# Editing a nanobody against a Nudix hydrolase domain-containing protein

The starting design is a nanobody that sits against a helical face of its target, a Nudix hydrolase domain-containing protein. All structures and binding effects described here are computed, and none has been measured.

Target sequence: MISKLTFGLKKSTAHYVLRPSCYAIIFHSSSSMIAVIQKGDRYFLPGGGMEGNETKEECLHRELLEELGLAIEIDQYIGNAARYFYAEKEDIYYLNDGFFYIANMVQKQTENCEDDHVLRWMSPLLAVELLIHDHQKWAVEQALLLRKQKGSPSI

Starting binder: QVQLQESGGGLVQAGGSLRLSCAASGTIYNILETGWYRQAPGKERELVASIDEDGLIEYADSVKGRFTISRDNAKNTVYLQMNSLKPEDTAVYYCAVLMLGRDPGEPGKSYWGQGTQVTVSS

Predicted starting complex, target first:
Amino acid sequence: MISKLTFGLKKSTAHYVLRPSCYAIIFHSSSSMIAVIQKGDRYFLPGGGMEGNETKEECLHRELLEELGLAIEIDQYIGNAARYFYAEKEDIYYLNDGFFYIANMVQKQTENCEDDHVLRWMSPLLAVELLIHDHQKWAVEQALLLRKQKGSPSI
Amino acid sequence: QVQLQESGGGLVQAGGSLRLSCAASGTIYNILETGWYRQAPGKERELVASIDEDGLIEYADSVKGRFTISRDNAKNTVYLQMNSLKPEDTAVYYCAVLMLGRDPGEPGKSYWGQGTQVTVSS
């Protein structure tokens, strides 16, 4: 079948655990800036691994509230891309199977976030430079292309 | 693979004008966006102006009406015309481009110039 878009280096001798995950590109209401999480010197899109029997939408709403205290409105599905990585603390090889969405911020619901997560608003170009994971960089690019898909002025 | 070279910075009095240029060279494939960014001492780098491949332009609120971005595709050059300069415009100005990944499994890349100093004296 058609192979999934996949980033990172696969170690041929490793057994990879599939980790379904959801991420959001959240555009600021009045600019092209997007929300990025800073953890120390590393940058990530908001999101994370799916838990229990939650849907992708439920996962995304939960992750955004947990990480940033944000309520969001999911606008559009971007696509699916995966990334191989090694979780050193767990000694587990993962295939992060990411599902990416465009979302809008509805409301900051709480200032209490995970204490090492800092919300940063930055241009997509700067985000592509700073994001540590290649499939997240890819998702930012796709989000920009989708926003440019405005039809002819038929009304 | 892409090299960006800014020019046109310098010292200017408040109310004056400068024109920055950014020449791109190397392997230019498919540019999604070109922009000017600036970074003042002790501050984070911020967008000043951008232009996408379709010619859609965005400006930071602080420069609207004073700055104009334009491009010359024949020269692979983007310009920033800066009028009515203020001391708070003092910063290092960077040109940057976002290029689409060439192959489906290849992420796009952002390329940055080395920066050009703009100093606006009161």

Numbering is sequential along each chain, with no antibody scheme applied. Binder Tyr37, Ala96, Leu98, Ser110 and Trp112 gather around target Leu125. Binder Leu32 lies against target Leu145, while the CDR2 loop reaches target Ser32 and Lys148. Each step is compared with the reference, the best design so far.

## Step 1: Leu56Asn/Gly105Gln/Ser110Thr

Binder Leu56 has no steady partner, Gly105 grazes target Leu5 and Phe7, and Ser110 rests on target Leu125 while hydrogen-bonding to Glu129. What these edits produce is essentially unaltered predicted binding, so the reference stays. Asn56 remains free, Gln105 meets target Leu5 and the Thr6 backbone, and Thr110 trades its bond to Glu129 for one to the Leu125 backbone. Gains and losses may cancel.

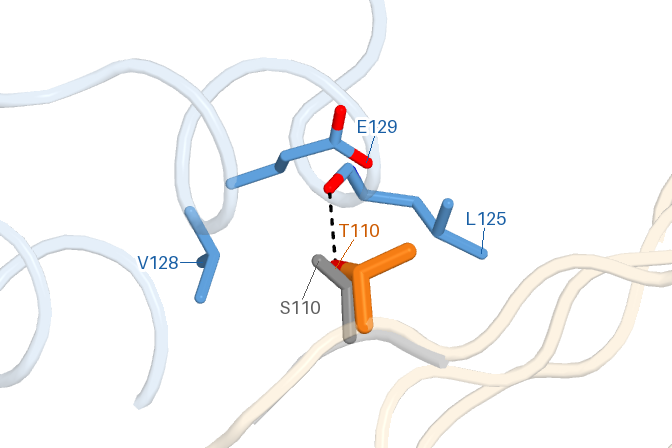
Ser110Thr beside target Leu125, Val128 and Glu129, with the old side chain gray, the new one orange and target residues blue. In every panel, a dashed line is a polar contact in that particular model; only those that persist from model to model count as bonds in the text.

## Step 2: Asp52Asn/Gly108Pro

Binder Asp52 forms a salt bridge with target Lys148, and the Gly108 backbone hydrogen-bonds to target Glu141. If the binder takes on both edits, its engagement will likely be impaired. No reliable pose emerges. Asparagine lacks the charge and proline lacks a backbone NH, so either could be responsible.

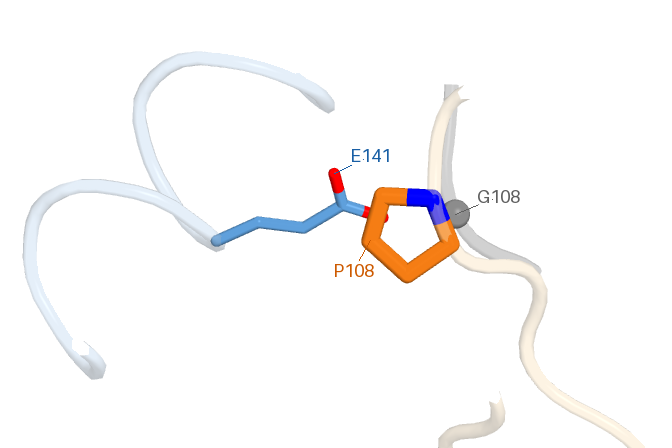
Gly108Pro near target Glu141, overlaid on the reference pose.

## Step 3: Leu32Phe/Leu100Phe/Ser110Tyr

Binder Leu32 contacts target Leu145 and Lys148, Leu100 brushes target Glu141 and Leu145, and Ser110 bonds to target Glu129. The computed call on this combination is strongly unfavorable. The binder cannot be placed with confidence, perhaps because the new rings crowd the target's helices.

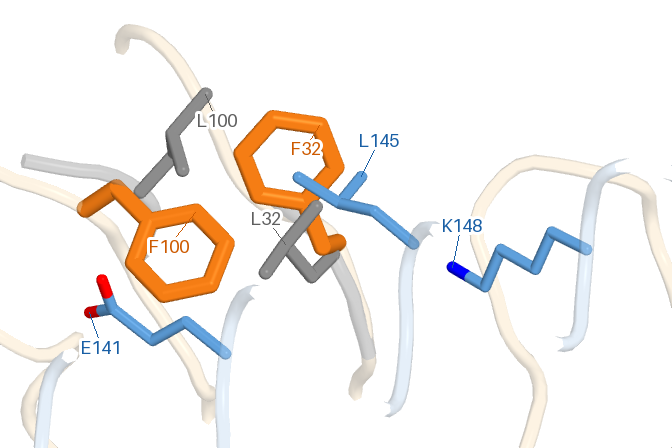
Leu32Phe/Leu100Phe near target Glu141, Leu145 and Lys148, overlaid on the reference pose.

## Step 4: Glu58Ser/Gly101Tyr

Binder Glu58 hydrogen-bonds to the side chain and backbone of target Ser32, while Gly101 skims target Glu141. This pair decreases predicted affinity and leaves the pose uncertain. Serine may fall short of target Ser32, or tyrosine may hinder a CDR3 shape that glycine allows.

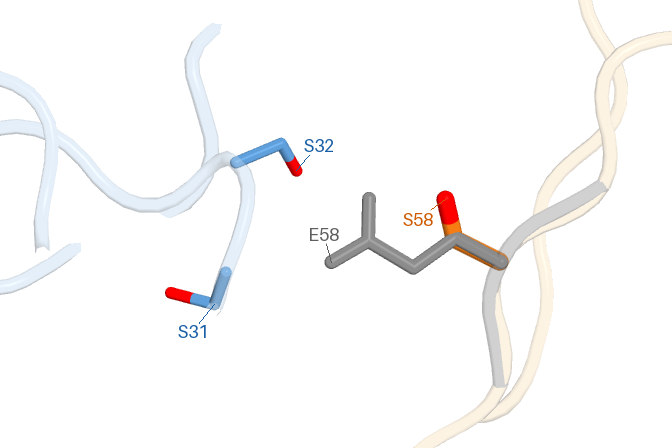
Glu58Ser near target Ser31 and Ser32, overlaid on the reference pose.

## Step 5: Glu53Ser/Glu58Asp

Binder Glu53 lies at the edge of target Lys148, and Glu58 bonds to target Ser32. The edits seem, in the model, to leave affinity about intact, and the reference stays. Ser53 is equally peripheral. Asp58 loses some packing but keeps the hydrogen bonds, suggesting that a shorter acid suffices.

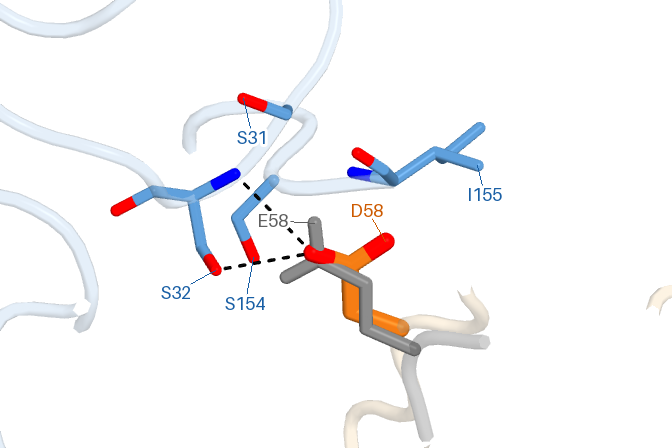
Glu58Asp with target Ser31, Ser32, Ser154 and Ile155.

## Step 6: Ala96Val/Ser110Ile

Binder Ala96 and Ser110 both touch target Leu125, and the serine also bonds to target Glu129. In this variant, the predicted interaction is greatly weakened, with no dependable pose. Both replacements are hydrophobic, but their branches may overfill the space, and isoleucine has no hydroxyl to offer.

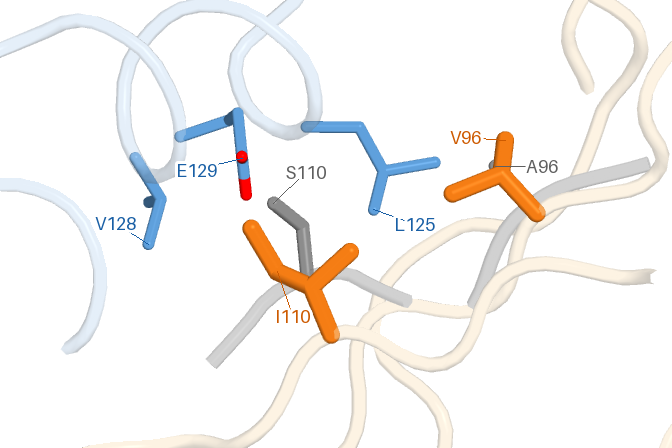
Ala96Val/Ser110Ile beside target Leu125, Val128 and Glu129.

## Step 7: Gly101Lys/Ser110Asp

Binder Gly101 lies near target Glu141, and Ser110 bonds to target Glu129. These edits produce much weaker predicted binding and an unresolved pose. Aspartate would face another acid, so repulsion is plausible, although the lysine may also contribute.

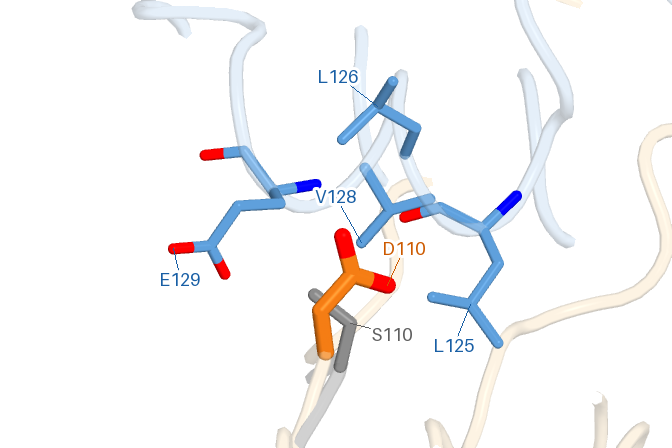
Ser110Asp near target Leu125, Leu126, Val128 and Glu129, overlaid on the reference pose.

## Step 8: Leu98Gly/Leu100Phe/Gly101Asn

Binder Leu98 covers target Leu125 and Val128, while Leu100 and Gly101 lightly touch target Glu141. With these edits, engagement will likely be severely impaired. The model finds no convincing placement. Glycine removes the hydrophobic cover, a likely cost that cannot be separated from the other edits.

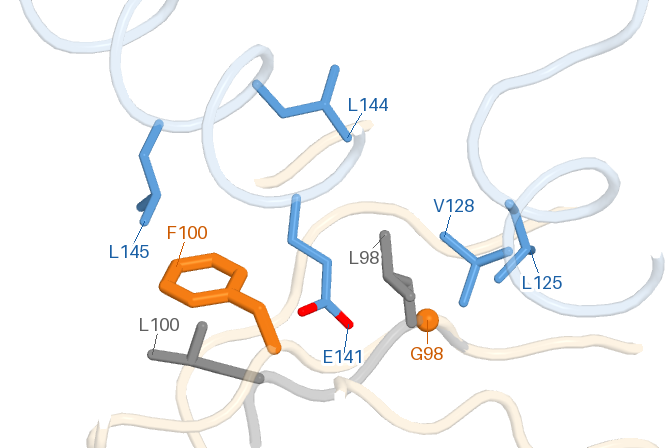
Leu98Gly/Leu100Phe with target Leu125, Val128, Glu141, Leu144 and Leu145.

## Step 9: Ala96Val/Leu100Ala/Ser110Pro

Binder Ala96 and Ser110 flank target Leu125, and Leu100 grazes target Leu145. The predicted effect on binding is highly unfavorable, and the pose is undetermined. Proline removes the hydroxyl that bonds to target Glu129 and may distort CDR3, while valine may add crowding.

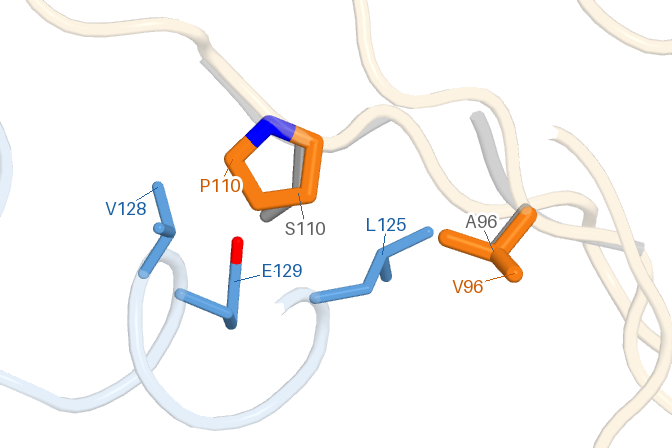
Ala96Val/Ser110Pro near target Leu125, Val128 and Glu129, overlaid on the reference pose.

## Step 10: Leu32Tyr/Ala96Val

Binder Leu32 rests on target Leu145 and bonds through its backbone to Lys148, while Ala96 meets target Leu125. This change sharply decreases predicted affinity, and no trustworthy pose remains. Both sites may lack room, though neither edit is tested alone.

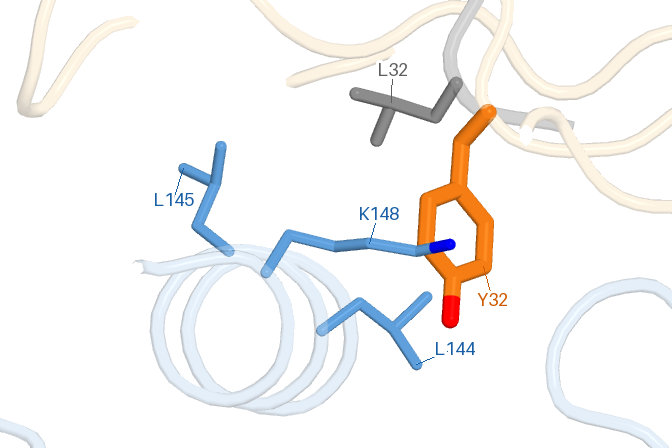
Leu32Tyr beside target Leu144, Leu145 and Lys148.

## Step 11: Ser50Tyr/Ser110Thr

Binder Ser50, in CDR2, has no lasting contact, whereas Ser110 touches target Leu125 and Glu129. The pair seems to enhance modelled affinity and becomes the reference.

Tyr50 reaches target Ser32, packing against it and forming a hydrogen bond. Thr110 keeps the bond to target Glu129 and also touches Val128. Elsewhere, binder Glu33 gains target Pro124 and binder Glu53 gains target Lys148. Since threonine brought no evident benefit in step 1, tyrosine bridging a gap is the likelier cause, but it is not isolated.

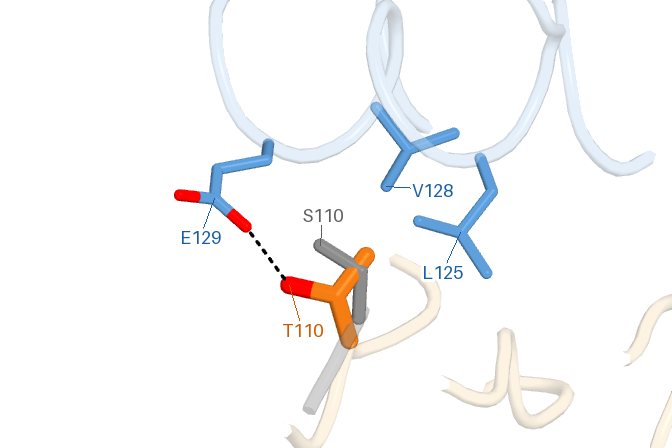
Ser110Thr beside target Leu125, Val128 and Glu129.

## Step 12: Glu53Ile/Asp54Asn/Leu56Asn

Binder Glu53 now forms a salt bridge with target Lys148, Asp54 grazes target Lys148 and Ser152, and Leu56 grazes target Ser32. In this variant, the predicted interaction is greatly strengthened, and all three edits carry forward.

The pose shifts. Asn54 hydrogen-bonds to the backbone of target Leu144, Leu145 and Arg147, Ile53 approaches target Leu144 and Leu145, and Asn56 meets target Gln149. Binder Leu47 gains target Ser123, while binder Glu44 loses its salt bridge to target Arg120. Unlike aspartate, asparagine can donate side-chain hydrogen bonds to exposed carbonyls at a helix end. Such capping may explain the gain, though the credit belongs to the set.

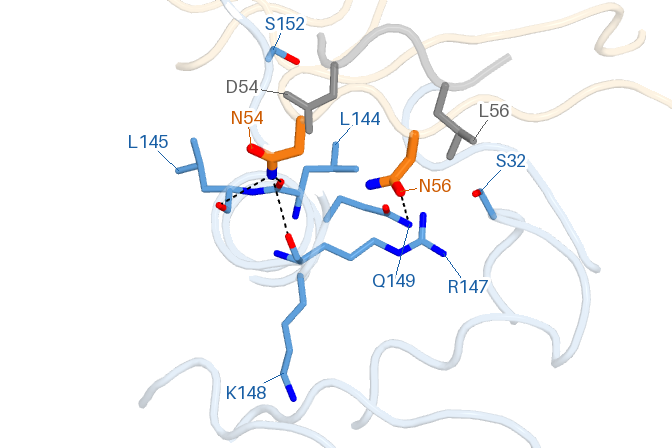
Asp54Asn/Leu56Asn with target Ser32, Leu144, Leu145, Arg147, Lys148, Gln149 and Ser152.

## Step 13: Asn56Asp/Thr110Arg

Binder Asn56 touches target Gln149, and Thr110 sits on target Leu125 and bonds to Glu129. The result is far weaker predicted binding. The binder adopts a different pose, with Asp56 unpartnered and Arg110 just reaching target Val17 and Ile92. Arginine could pair with glutamate, but it may be too long for the original site.

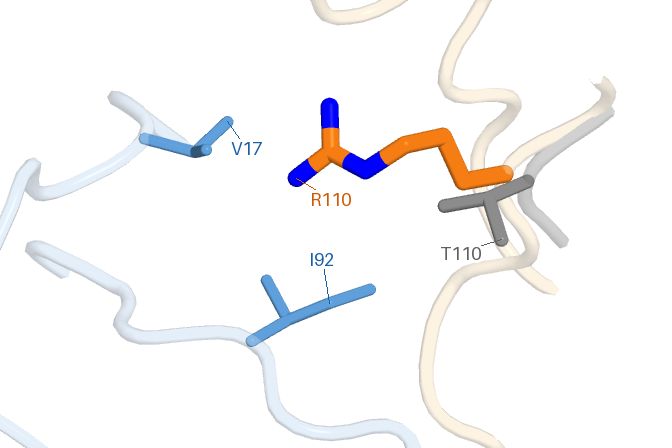
Thr110Arg near target Val17 and Ile92, with the old binder overlaid on the new pose.

## Step 14: Leu32Phe/Thr110Gln

Binder Leu32 nestles against target Glu141, Leu144 and Leu145, and Thr110 against target Leu125 and Glu129. If the binder takes on these edits, engagement will likely be badly impaired. No pose is well supported. Glutamine can still hydrogen-bond, so excess size at either position is a reasonable suspect.

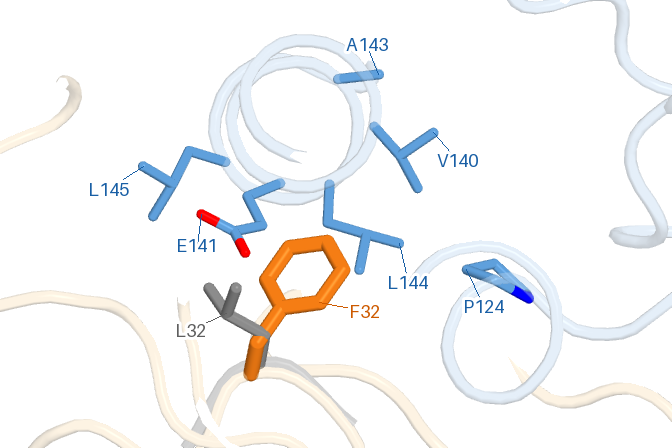
Leu32Phe near target Pro124, Val140, Glu141, Ala143, Leu144 and Leu145, overlaid on the reference pose.

## Step 15: Asn30Trp/Pro104Ser

Binder Asn30, in CDR1, has no steady partner, and Pro104, in CDR3, skims target Leu5. The computed call is unfavorable. Trp30 finds no partner either, and Ser104 still skims Leu5. CDR3 gains contacts with target Glu141 and Asp134, while binder Leu32 loses target Leu144 and binder Asn56 loses target Gln149. Contacts at the edited sites do not explain the decline.

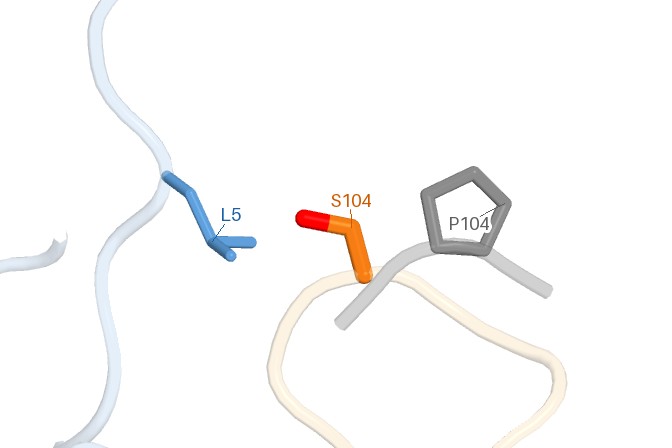
Pro104Ser beside target Leu5.

## Step 16: Glu58Ala/Thr110Ser

Binder Glu58 lies against target Ser31 and Met33 and bonds to the Ser32 backbone, while Thr110 contacts target Leu125 and Glu129. This change increases predicted affinity and becomes the reference.

Ser110 preserves the threonine's contacts, and Ala58 only brushes target Ser31 and Ser32. Binder Asp52 gains a salt bridge to target Arg147, binder Lys64 bonds to the target Ser30 backbone, and binder Ala96 leaves target Leu125. With binder Tyr50 already engaging target Ser32, the glutamate may be dispensable, and trimming it may let CDR2 settle. Neither edit is isolated.

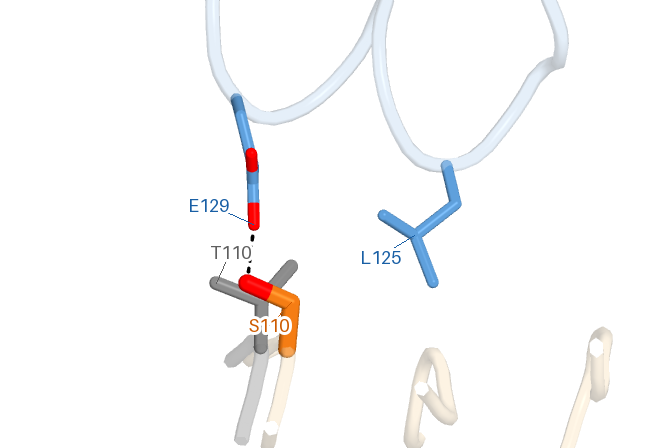
Thr110Ser beside target Leu125 and Glu129.

## The resulting design

The best design overall is that of step 16, carrying Ser50Tyr/Glu53Ile/Asp54Asn/Leu56Asn/Glu58Ala, with position 110 back to serine. It is predicted to bind far better than the start, through a confidently modelled interface.

Final binder: QVQLQESGGGLVQAGGSLRLSCAASGTIYNILETGWYRQAPGKERELVAYIDINGNIAYADSVKGRFTISRDNAKNTVYLQMNSLKPEDTAVYYCAVLMLGRDPGEPGKSYWGQGTQVTVSS

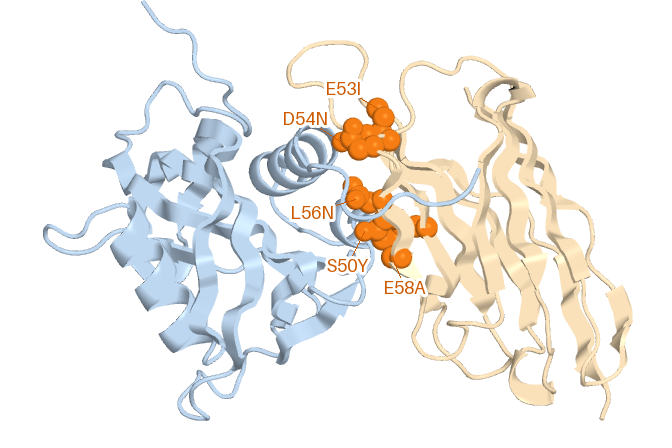
The final complex, with the target pale blue, the binder pale orange and side chains that differ from the start as orange spheres.

## What this target wants from a binder

The predictions favor close-fitting hydrophobic cover on the target's helices. Binder Leu98 and Trp112 cover the patch around target Leu125, while binder Leu32, Ile53 and Leu100 cover target Leu145. Beside target Glu129, binder position 110 suits a small hydroxyl side chain, serine or threonine, and the binder's Gly108 backbone bonds to target Glu141.

In CDR2, they favor tyrosine at 50 reaching target Ser32, aspartate at 52 facing target Arg147, and neutral amides at 54 and 56 bonding to the target backbone between Leu144 and Lys150. Alanine suffices at 58 once Tyr50 is present.

The predictions argue against aromatic rings at binder position 32, valine at 96, glycine at 98, replacing Gly101 or Gly108, neutralizing Asp52, and bulk, charge or proline at 110. These cautions all come from combined edits, so the repeated patterns at 32, 96, 101 and 110 deserve the most weight.